Designing a nanobody against a CheY-like receiver domain

A binder at this site has to satisfy a mixed surface of helices and loops, where acidic and basic side chains lie among amides and a few hydrophobic groups. Covering the hydrophobic groups can pay, but every polar group buried along with them gives up water and needs a new partner. The target is a CheY or CheY-like receiver (REC) domain from Algoriphagus, possibly one domain of a larger protein, and the binder is a nanobody.

Target sequence: MAIKRILILDDDPISILISKKRLEAEGILNDEIAYESFTDPKEAISFFQNREEENYYDFLLLDINMPEIDGFQFLNRIEPLKPKNLKVFLLSSSISPNHIEIATQYSLIKHQFTKPLDENNLRIFKTHFNME

Starting nanobody: QVQLVESGGGLVQPGGSLRLSCAASGFTFSPHWMGWYRQAPGKQRELVARFESDGYTNYADSVKGRFTISGDNAKNTVYLQMNSLKPEDTAVYYCNAIGRSPSDPSDLTSYWGQGTQVTVSS

Predicted complex (target, then binder):
């Protein structure tokens, strides 16, 4: 039986903490939900290369603007792995029409959120999270 | 003003080869990555190959071993060498670039060429 897991990839540890606390306050992240975070996209790539897909339903909050490897370049590395049981949610300081257009190229992306996660963003996330 | 100009499309017999080129101009900073997508009539646009500024490449499974993407970062140009062409490779091939907007360098923007027709038929 696969376990739900929340993953966050963001180069800013403060942004990670804020997102984690918002998910906890809404009861989405709790003791029954696995959790992992990364500040380095190279570490996250390695994690996805070695993950046991059959054991998890993964929900990734992915920052777009990161140094060296941006969020879309991260997805370029992940797509060839043909990941199963993975839903991606972009997280950015603002939603630009250009990011929306780029995001249409990636079927893994389910939604784009603005930082910080607010009640509306969390409601949308819950819809996807509860479908598994 | 950012412009992408494709060239090298045409008609070729099965088993033949073509080389596509795409030159980007108008970028203040080199694109983060460039690549090729293709669209056959009645089908969705699909990725063919990507070339990132650090040399990282990836390919659609359907073209691995037959197509090679390469780039010249000094010219902001990407090339697609297409060998062992099959009728199912027939499509309009679009160059794509992702890079920082000249007017707002903090904004990543997607740019597309007008496309070049590749037809593989006997």
């Amino acid at each position: 039986m696969a376990i739900k897991r929340i993953l966050i990839l963001d180069d800013d540890p403060i942004s990670i903490l804020i997102s984690k606390k918002r998910l906890e306050a809404e009861g989405i992240l709790n003791d029954e939900i696995a959790y992992e975070s990364f500040t380095d996209p190279k570490e996250a790539i390695s994690f996805f290369q070695n993950r046991e897909e059959e054991n998890y339903y993964d929900f990734l909050l992915l920052d777009i603007n990161m140094p060296e490897i941006d969020g879309f370049q991260f997805l370029n590395r992940i797509e060839p792995l043909k990941p199963k049981n993975l839903k991606v949610f972009l997280l950015s300081s603002s939603i630009s029409p250009n990011h929306i257009e780029i995001a249409t190229q990636y079927s893994l992306i389910k939604h784009q959120f603005t930082k910080p996660l607010d009640e509306n963003n969390l409601r949308i996330f819950k819809t996807h999270f509860n479908m598994e | 003003q950012v412009q992408l100009v494709e060239s090298g499309g045409g008609l070729v017999q099965p088993g033949g080869s073509l080389r596509l080129s795409c030159a980007a101009s108008g970028f203040t900073f080199s694109p983060h990555w460039m690549g090729w997508y293709r669209q056959a009539p009645g089908k969705q646009r699909e990725l063919v190959a990507r070339f990132e500024s650090d040399g990282y490449t990836n390919y659609a499974d359907s073209v691995k071993g037959r197509f090679t993407i390469s780039g010249d970062n000094a010219k902001n140009t990407v090339y697609l060498q297409m060998n062992s062409l099959k009728p199912e490779d027939t499509a309009v091939y679009y160059c794509n670039a992702i890079g920082r907007s000249p007017s707002d360098p903090s904004d990543l923007t997607s740019y597309w060429g007008q496309g070049t027709q590749v037809t593989v038929s006997s």

Residues are numbered sequentially along each chain, with no antibody numbering scheme. Every structure and binding outcome here is computed, and none has been measured. Each candidate makes one substitution in the best design so far and is compared with it.

What does W33Y, in the nanobody's CDR1, do to the starting design?

Prediction: binding is about unchanged, so the starting design is retained. Tyrosine rests against target Q73 as tryptophan did and adds a hydrogen bond to target Y106, while binder R100 gains one to target N65. New hydrogen bonds need not bring a net gain, perhaps because the same groups were already well served by water.

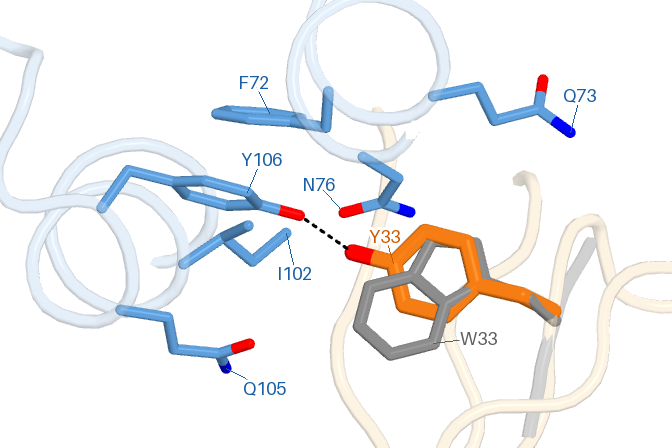
W33Y is shown with target F72, Q73, N76, I102, Q105 and Y106, with the old side chain in gray, the new one in orange and target residues in blue. Dashes in these pictures mark polar contacts in a single prediction; the text goes by what most predictions agree on, which may be fewer bonds.

How does the design respond to S106E, in CDR3?

Prediction: binding is stronger, and S106E is carried forward. Serine only grazed target N65, whereas the glutamate residue forms a backbone hydrogen bond with it. No salt bridge appears, so the benefit may come from how the loop sits rather than from the added charge.

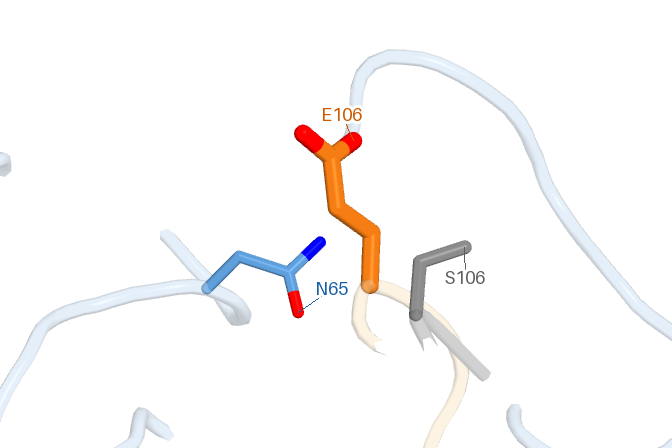
S106E is shown beside target N65.

What follows from H32Y, in CDR1?

Prediction: binding is weaker, and histidine stays. H32 hydrogen-bonds to target D70 and lies against Q73, but tyrosine makes only glancing contact with either. Binder W33 gains contact with target F72, while binder E106 loses its backbone bond to N65 and binder L108 loses contact with D70. The larger ring seems to fit poorly in this setting.

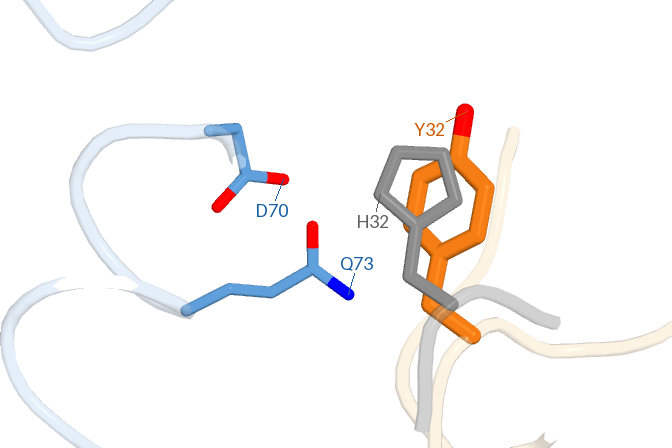
H32Y is shown with target D70 and Q73.

What is the effect of W33I, in CDR1?

Prediction: the substitution strengthens binding and joins S106E. In the best design so far, tryptophan merely brushes target Q73, N76, Q105 and Y106. Isoleucine settles against Q73, and binder E52 gains contact with that residue too. A compact, branched side chain may let the surfaces meet more closely than a broad ring does.

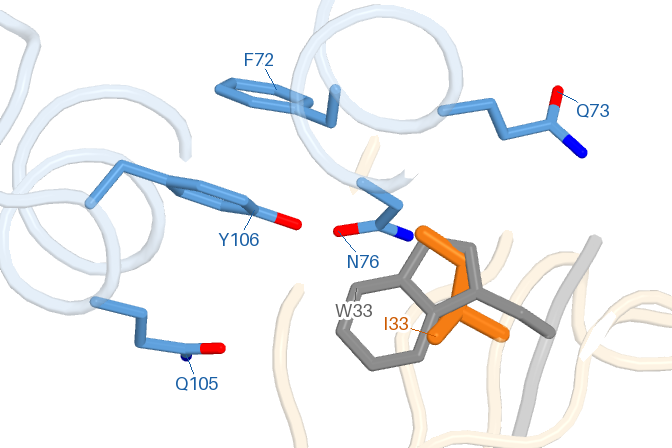
W33I is shown with target F72, Q73, N76, Q105 and Y106.

How does a candidate with L108Y, in CDR3, compare?

Prediction: binding is stronger, making this the best design so far. Leucine lay against target F72. Tyrosine keeps that contact, extends to I64, D70 and H99, hydrogen-bonds to D70 and makes a backbone hydrogen bond with H99. Binder D107 loses its bond to target N98. Tyrosine plausibly suits this patch because its ring covers hydrophobic surface while its hydroxyl can satisfy an acid at the edge.

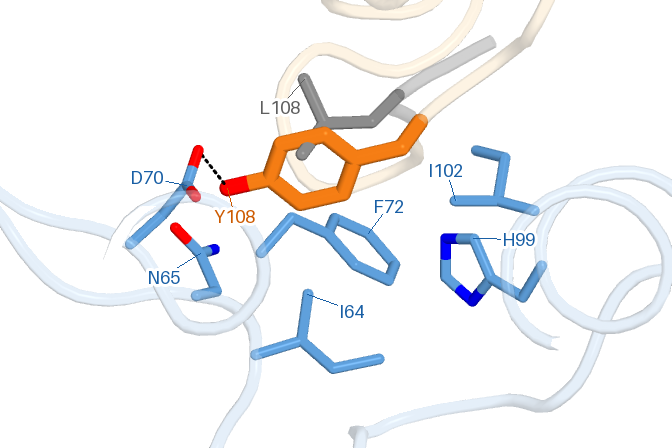
L108Y is shown with target I64, N65, D70, F72, H99 and I102.

What does H32Y do now that I33 and Y108 are present?

Prediction: binding is essentially level, and H32 is kept. This time tyrosine preserves the hydrogen bond to target D70 and lies against both D70 and Q73. Binder R100 gains a salt bridge to D70 but loses its bond to N65, binder Y108 shifts from D70 toward N98 and I102, and binder I33 loses contact with Q73. The same substitution can fare differently among new neighbors, and here the gains and losses appear to cancel.

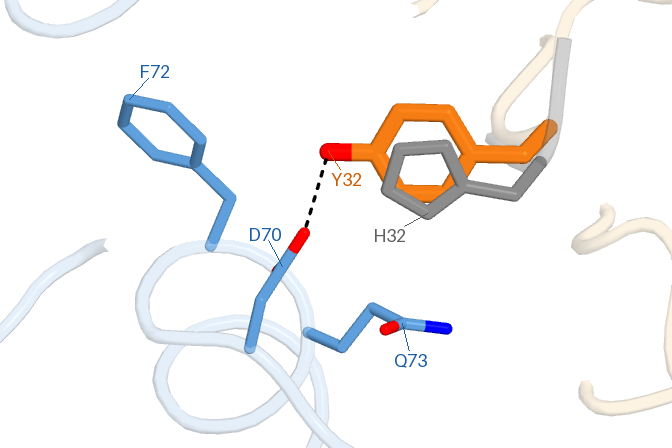
H32Y is shown with target D70, F72 and Q73.

What comes of S110N, in CDR3?

Prediction: binding strengthens, and S110N is adopted. Serine and asparagine both hydrogen-bond to target E101 and Q105 and touch I102, so the direct contacts do not explain the gain. Elsewhere, binder N96 gains a bond to Q105, R100 a salt bridge to D70, and E106 a backbone bond to N65. Bonds from binder D107 and Y108 to H99, and from W112 to E101, disappear. The amide may favor a better arrangement of the whole loop.

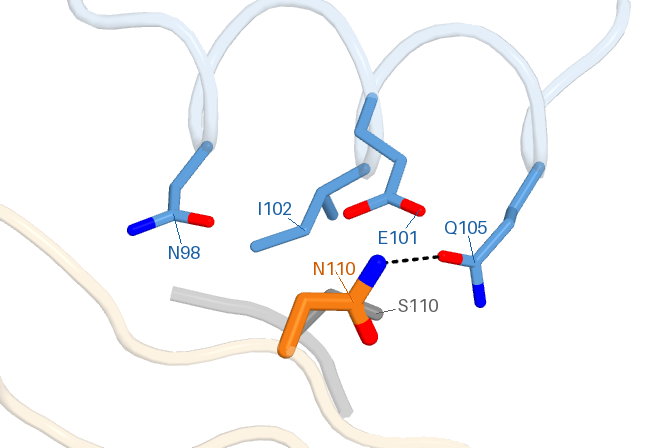
S110N is shown with target N98, E101, I102 and Q105.

How does R50Y, in CDR2, affect the design?

Prediction: it weakens binding and is set aside. Arginine forms a salt bridge with target E79, hydrogen-bonds to N76 and lies against N76 and Y106. Tyrosine keeps only the packing. Binder N58 also loses its bond to the N76 backbone, although W112 regains one to target E101. The position appears to need arginine's charge and hydrogen-bond donors as well as its bulk.

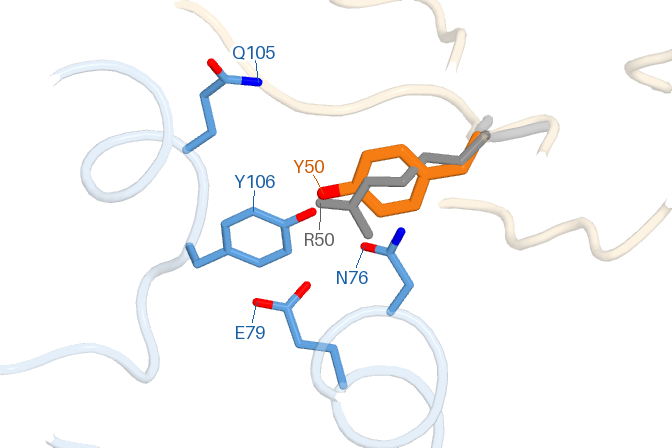
R50Y is shown with target N76, E79, Q105 and Y106.

What happens with N110Q, which lengthens a CDR3 amide by one methylene?

Prediction: binding is weaker, so asparagine remains. Glutamine still meets target I102 and bonds to Q105, but loses the bond to E101. Binder D107 regains a bond to target H99, while the R100 salt bridge to D70, the E106 backbone bond to H99 and the Y108 contact with I102 all go. Since serine and asparagine both bond to E101, glutamine is probably too long to fit the same arrangement.

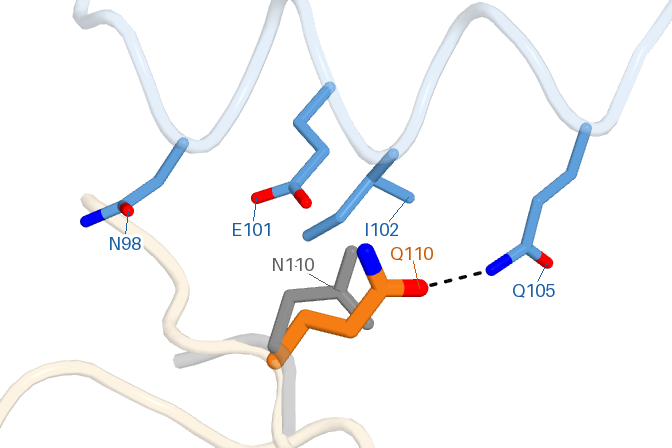
N110Q is shown with target N98, E101, I102 and Q105.

Where does T109V, in CDR3, leave the design?

Prediction: binding hardly changes, and threonine is retained. Both side chains only skim target N98 and I102, and the other change is a bond from binder W112 to target E101. Replacing a hydroxyl with a methyl preserves the shape and seems to matter little at so loose a contact.

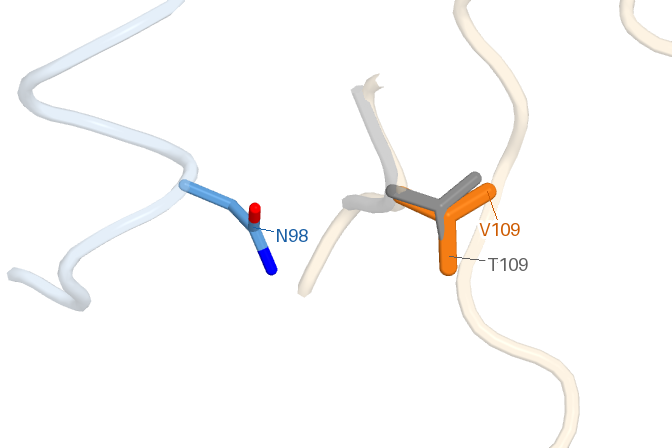
T109V is shown beside target N98.

What is the result of H32D, in CDR1?

Prediction: binding is much weaker, and the candidate is dropped. Histidine's hydrogen bond to target D70 and its contact with Q73 give way to a carboxylate close to D70, where like charges are expected to repel. Binder E106 also loses its backbone bond to N65. New contacts from binder I33 to F72, and from R50 and R100 to the target backbone, evidently do not compensate.

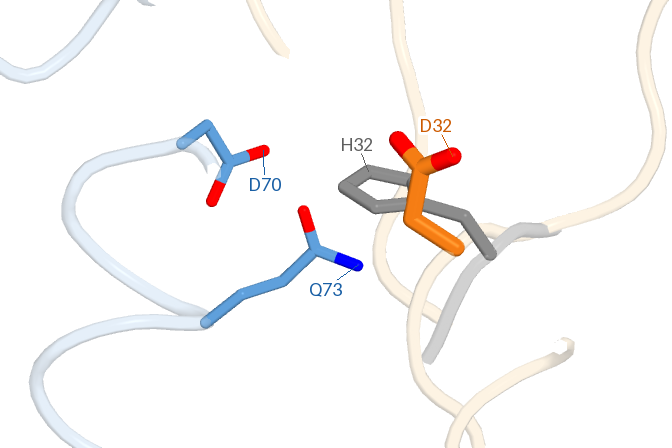
H32D is shown with target D70 and Q73.

How does I98L, in CDR3, fare?

Prediction: binding weakens, so I98 stays. Leucine keeps isoleucine's contact with target I102 and adds F72. Binder I33 also reaches F72, and R50 and N58 gain hydrogen bonds, but binder Y56 loses its bond to the target N76 backbone and Y108 loses contact with H99. The contacts give no clear explanation, though moving the branch point may disturb the neighboring fit.

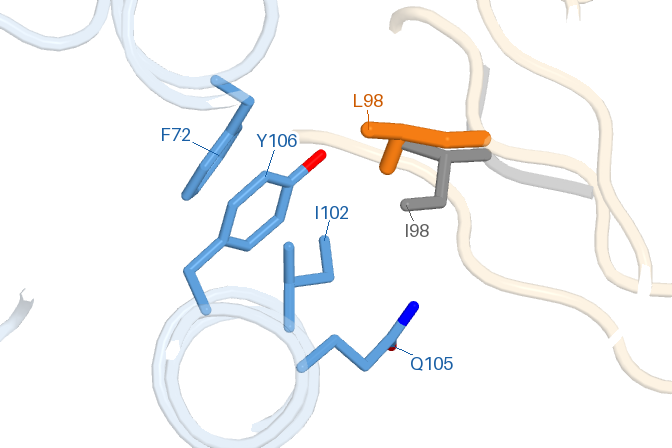
I98L is shown with target F72, I102, Q105 and Y106.

What does Y56I, in CDR2, bring about?

Prediction: binding is far weaker, and tyrosine is kept. Y56 lies along target N76 and R77 and hydrogen-bonds to the N76 backbone. Isoleucine retains only the R77 contact, and binder Y108 loses touch with target I102. A short aliphatic side chain apparently cannot replace the combined reach, flat surface and hydroxyl of tyrosine.

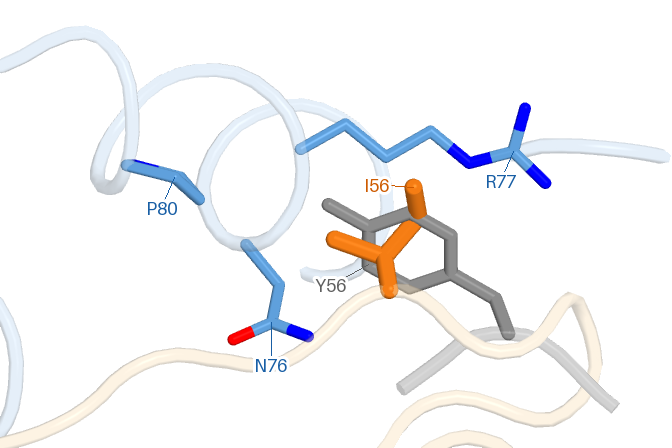
Y56I is shown with target N76, R77 and P80.

What is the outcome of D54Q, in CDR2?

Prediction: the substitution greatly weakens binding and is discarded. Aspartate forms a salt bridge with target R77, while neutral glutamine finds no lasting partner. Binder E52 loses its hold on Q73, and Y56 loses its bond to the N76 backbone. Binder D107, Y108 and W112 gain bonds to H99 or E101, but these do not seem to offset a loosened CDR2.

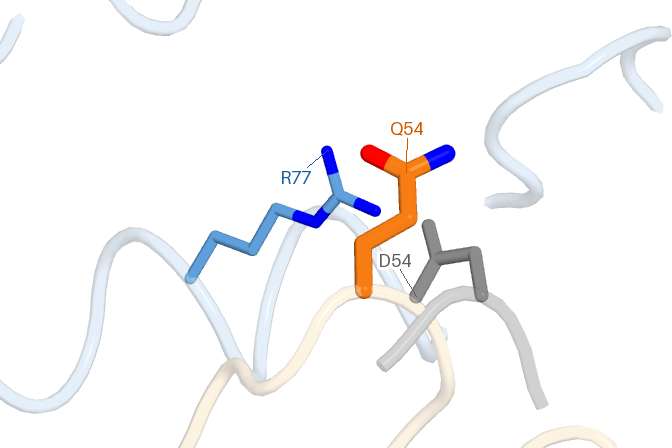
D54Q is shown beside target R77.

And what of D54F, an aromatic ring at the same position?

Prediction: binding is far weaker, leaving D54 in place. Phenylalanine loses the salt bridge and only brushes target E68, Q73 and R77. Binder E52 and Y56 lose their bonds to N76, and R100 loses its salt bridge to D70, against gains for D107 at H99 and N110 at E101. With both a polar and a hydrophobic replacement faring poorly, the negative charge is the likely requirement.

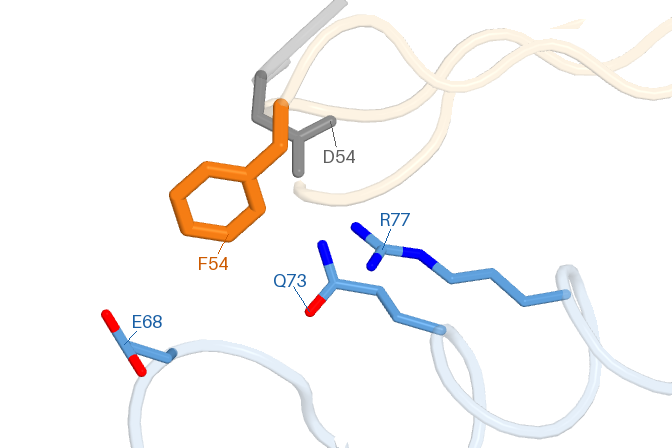
D54F is shown with target E68, Q73 and R77.

What difference does I33L, in CDR1, make?

Prediction: binding is weaker, and isoleucine is retained. Leucine keeps the contact with target Q73 and adds F72, while binder R50, N58 and W112 gain hydrogen bonds. However, binder Y56 loses its bond to the N76 backbone and E106 loses its backbone bond to N65. As with I98L, extra contact with F72 accompanies losses elsewhere, which suggests that exact shape matters more here than hydrophobicity alone.

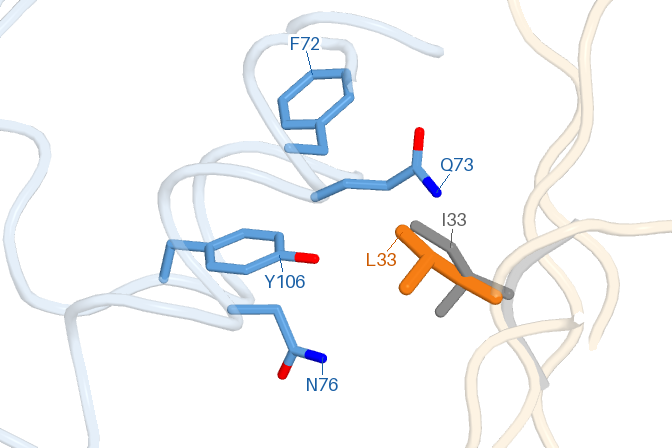
I33L is shown with target F72, Q73, N76 and Y106.

The best design overall carries W33I/S106E/L108Y/S110N. Its predicted binding is far stronger than that of the starting nanobody, and its interface is modelled with confidence.

Final nanobody: QVQLVESGGGLVQPGGSLRLSCAASGFTFSPHIMGWYRQAPGKQRELVARFESDGYTNYADSVKGRFTISGDNAKNTVYLQMNSLKPEDTAVYYCNAIGRSPSDPEDYTNYWGQGTQVTVSS

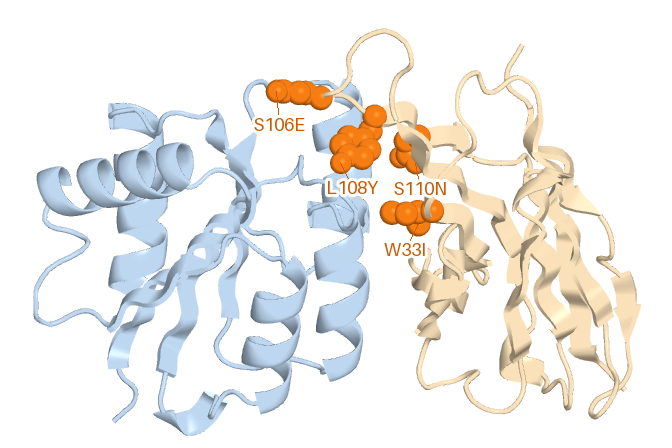
The whole final complex is shown with the target in pale blue, the binder in pale orange and the side chains that differ from the start as orange spheres.

The predictions favor a binder that meets the target's N76, R77 and E79 with matched polar chemistry from CDR2: an acid at binder position 54 for R77, arginine at 50 for E79 and N76, and tyrosine at 56 along N76 and R77. Binder E52 supports this network in the models, although it was never varied. In CDR1 they favor histidine at 32 beside target D70, with tyrosine tolerated in only one setting, and isoleucine at 33 against Q73.

In CDR3 the predictions favor tyrosine at 108 to cover target I64, F72 and H99 while bonding to D70, isoleucine at 98 against I102, glutamate at 106 near N65, and asparagine at 110 between E101 and Q105. Position 109 accepts threonine or valine. They argue most strongly against an acid at 32, loss of the acid at 54 and an aliphatic replacement for Y56. They also disfavor tyrosine at 50, glutamine at 110 and leucine at 33 or 98, even where the leucine touches more of the target.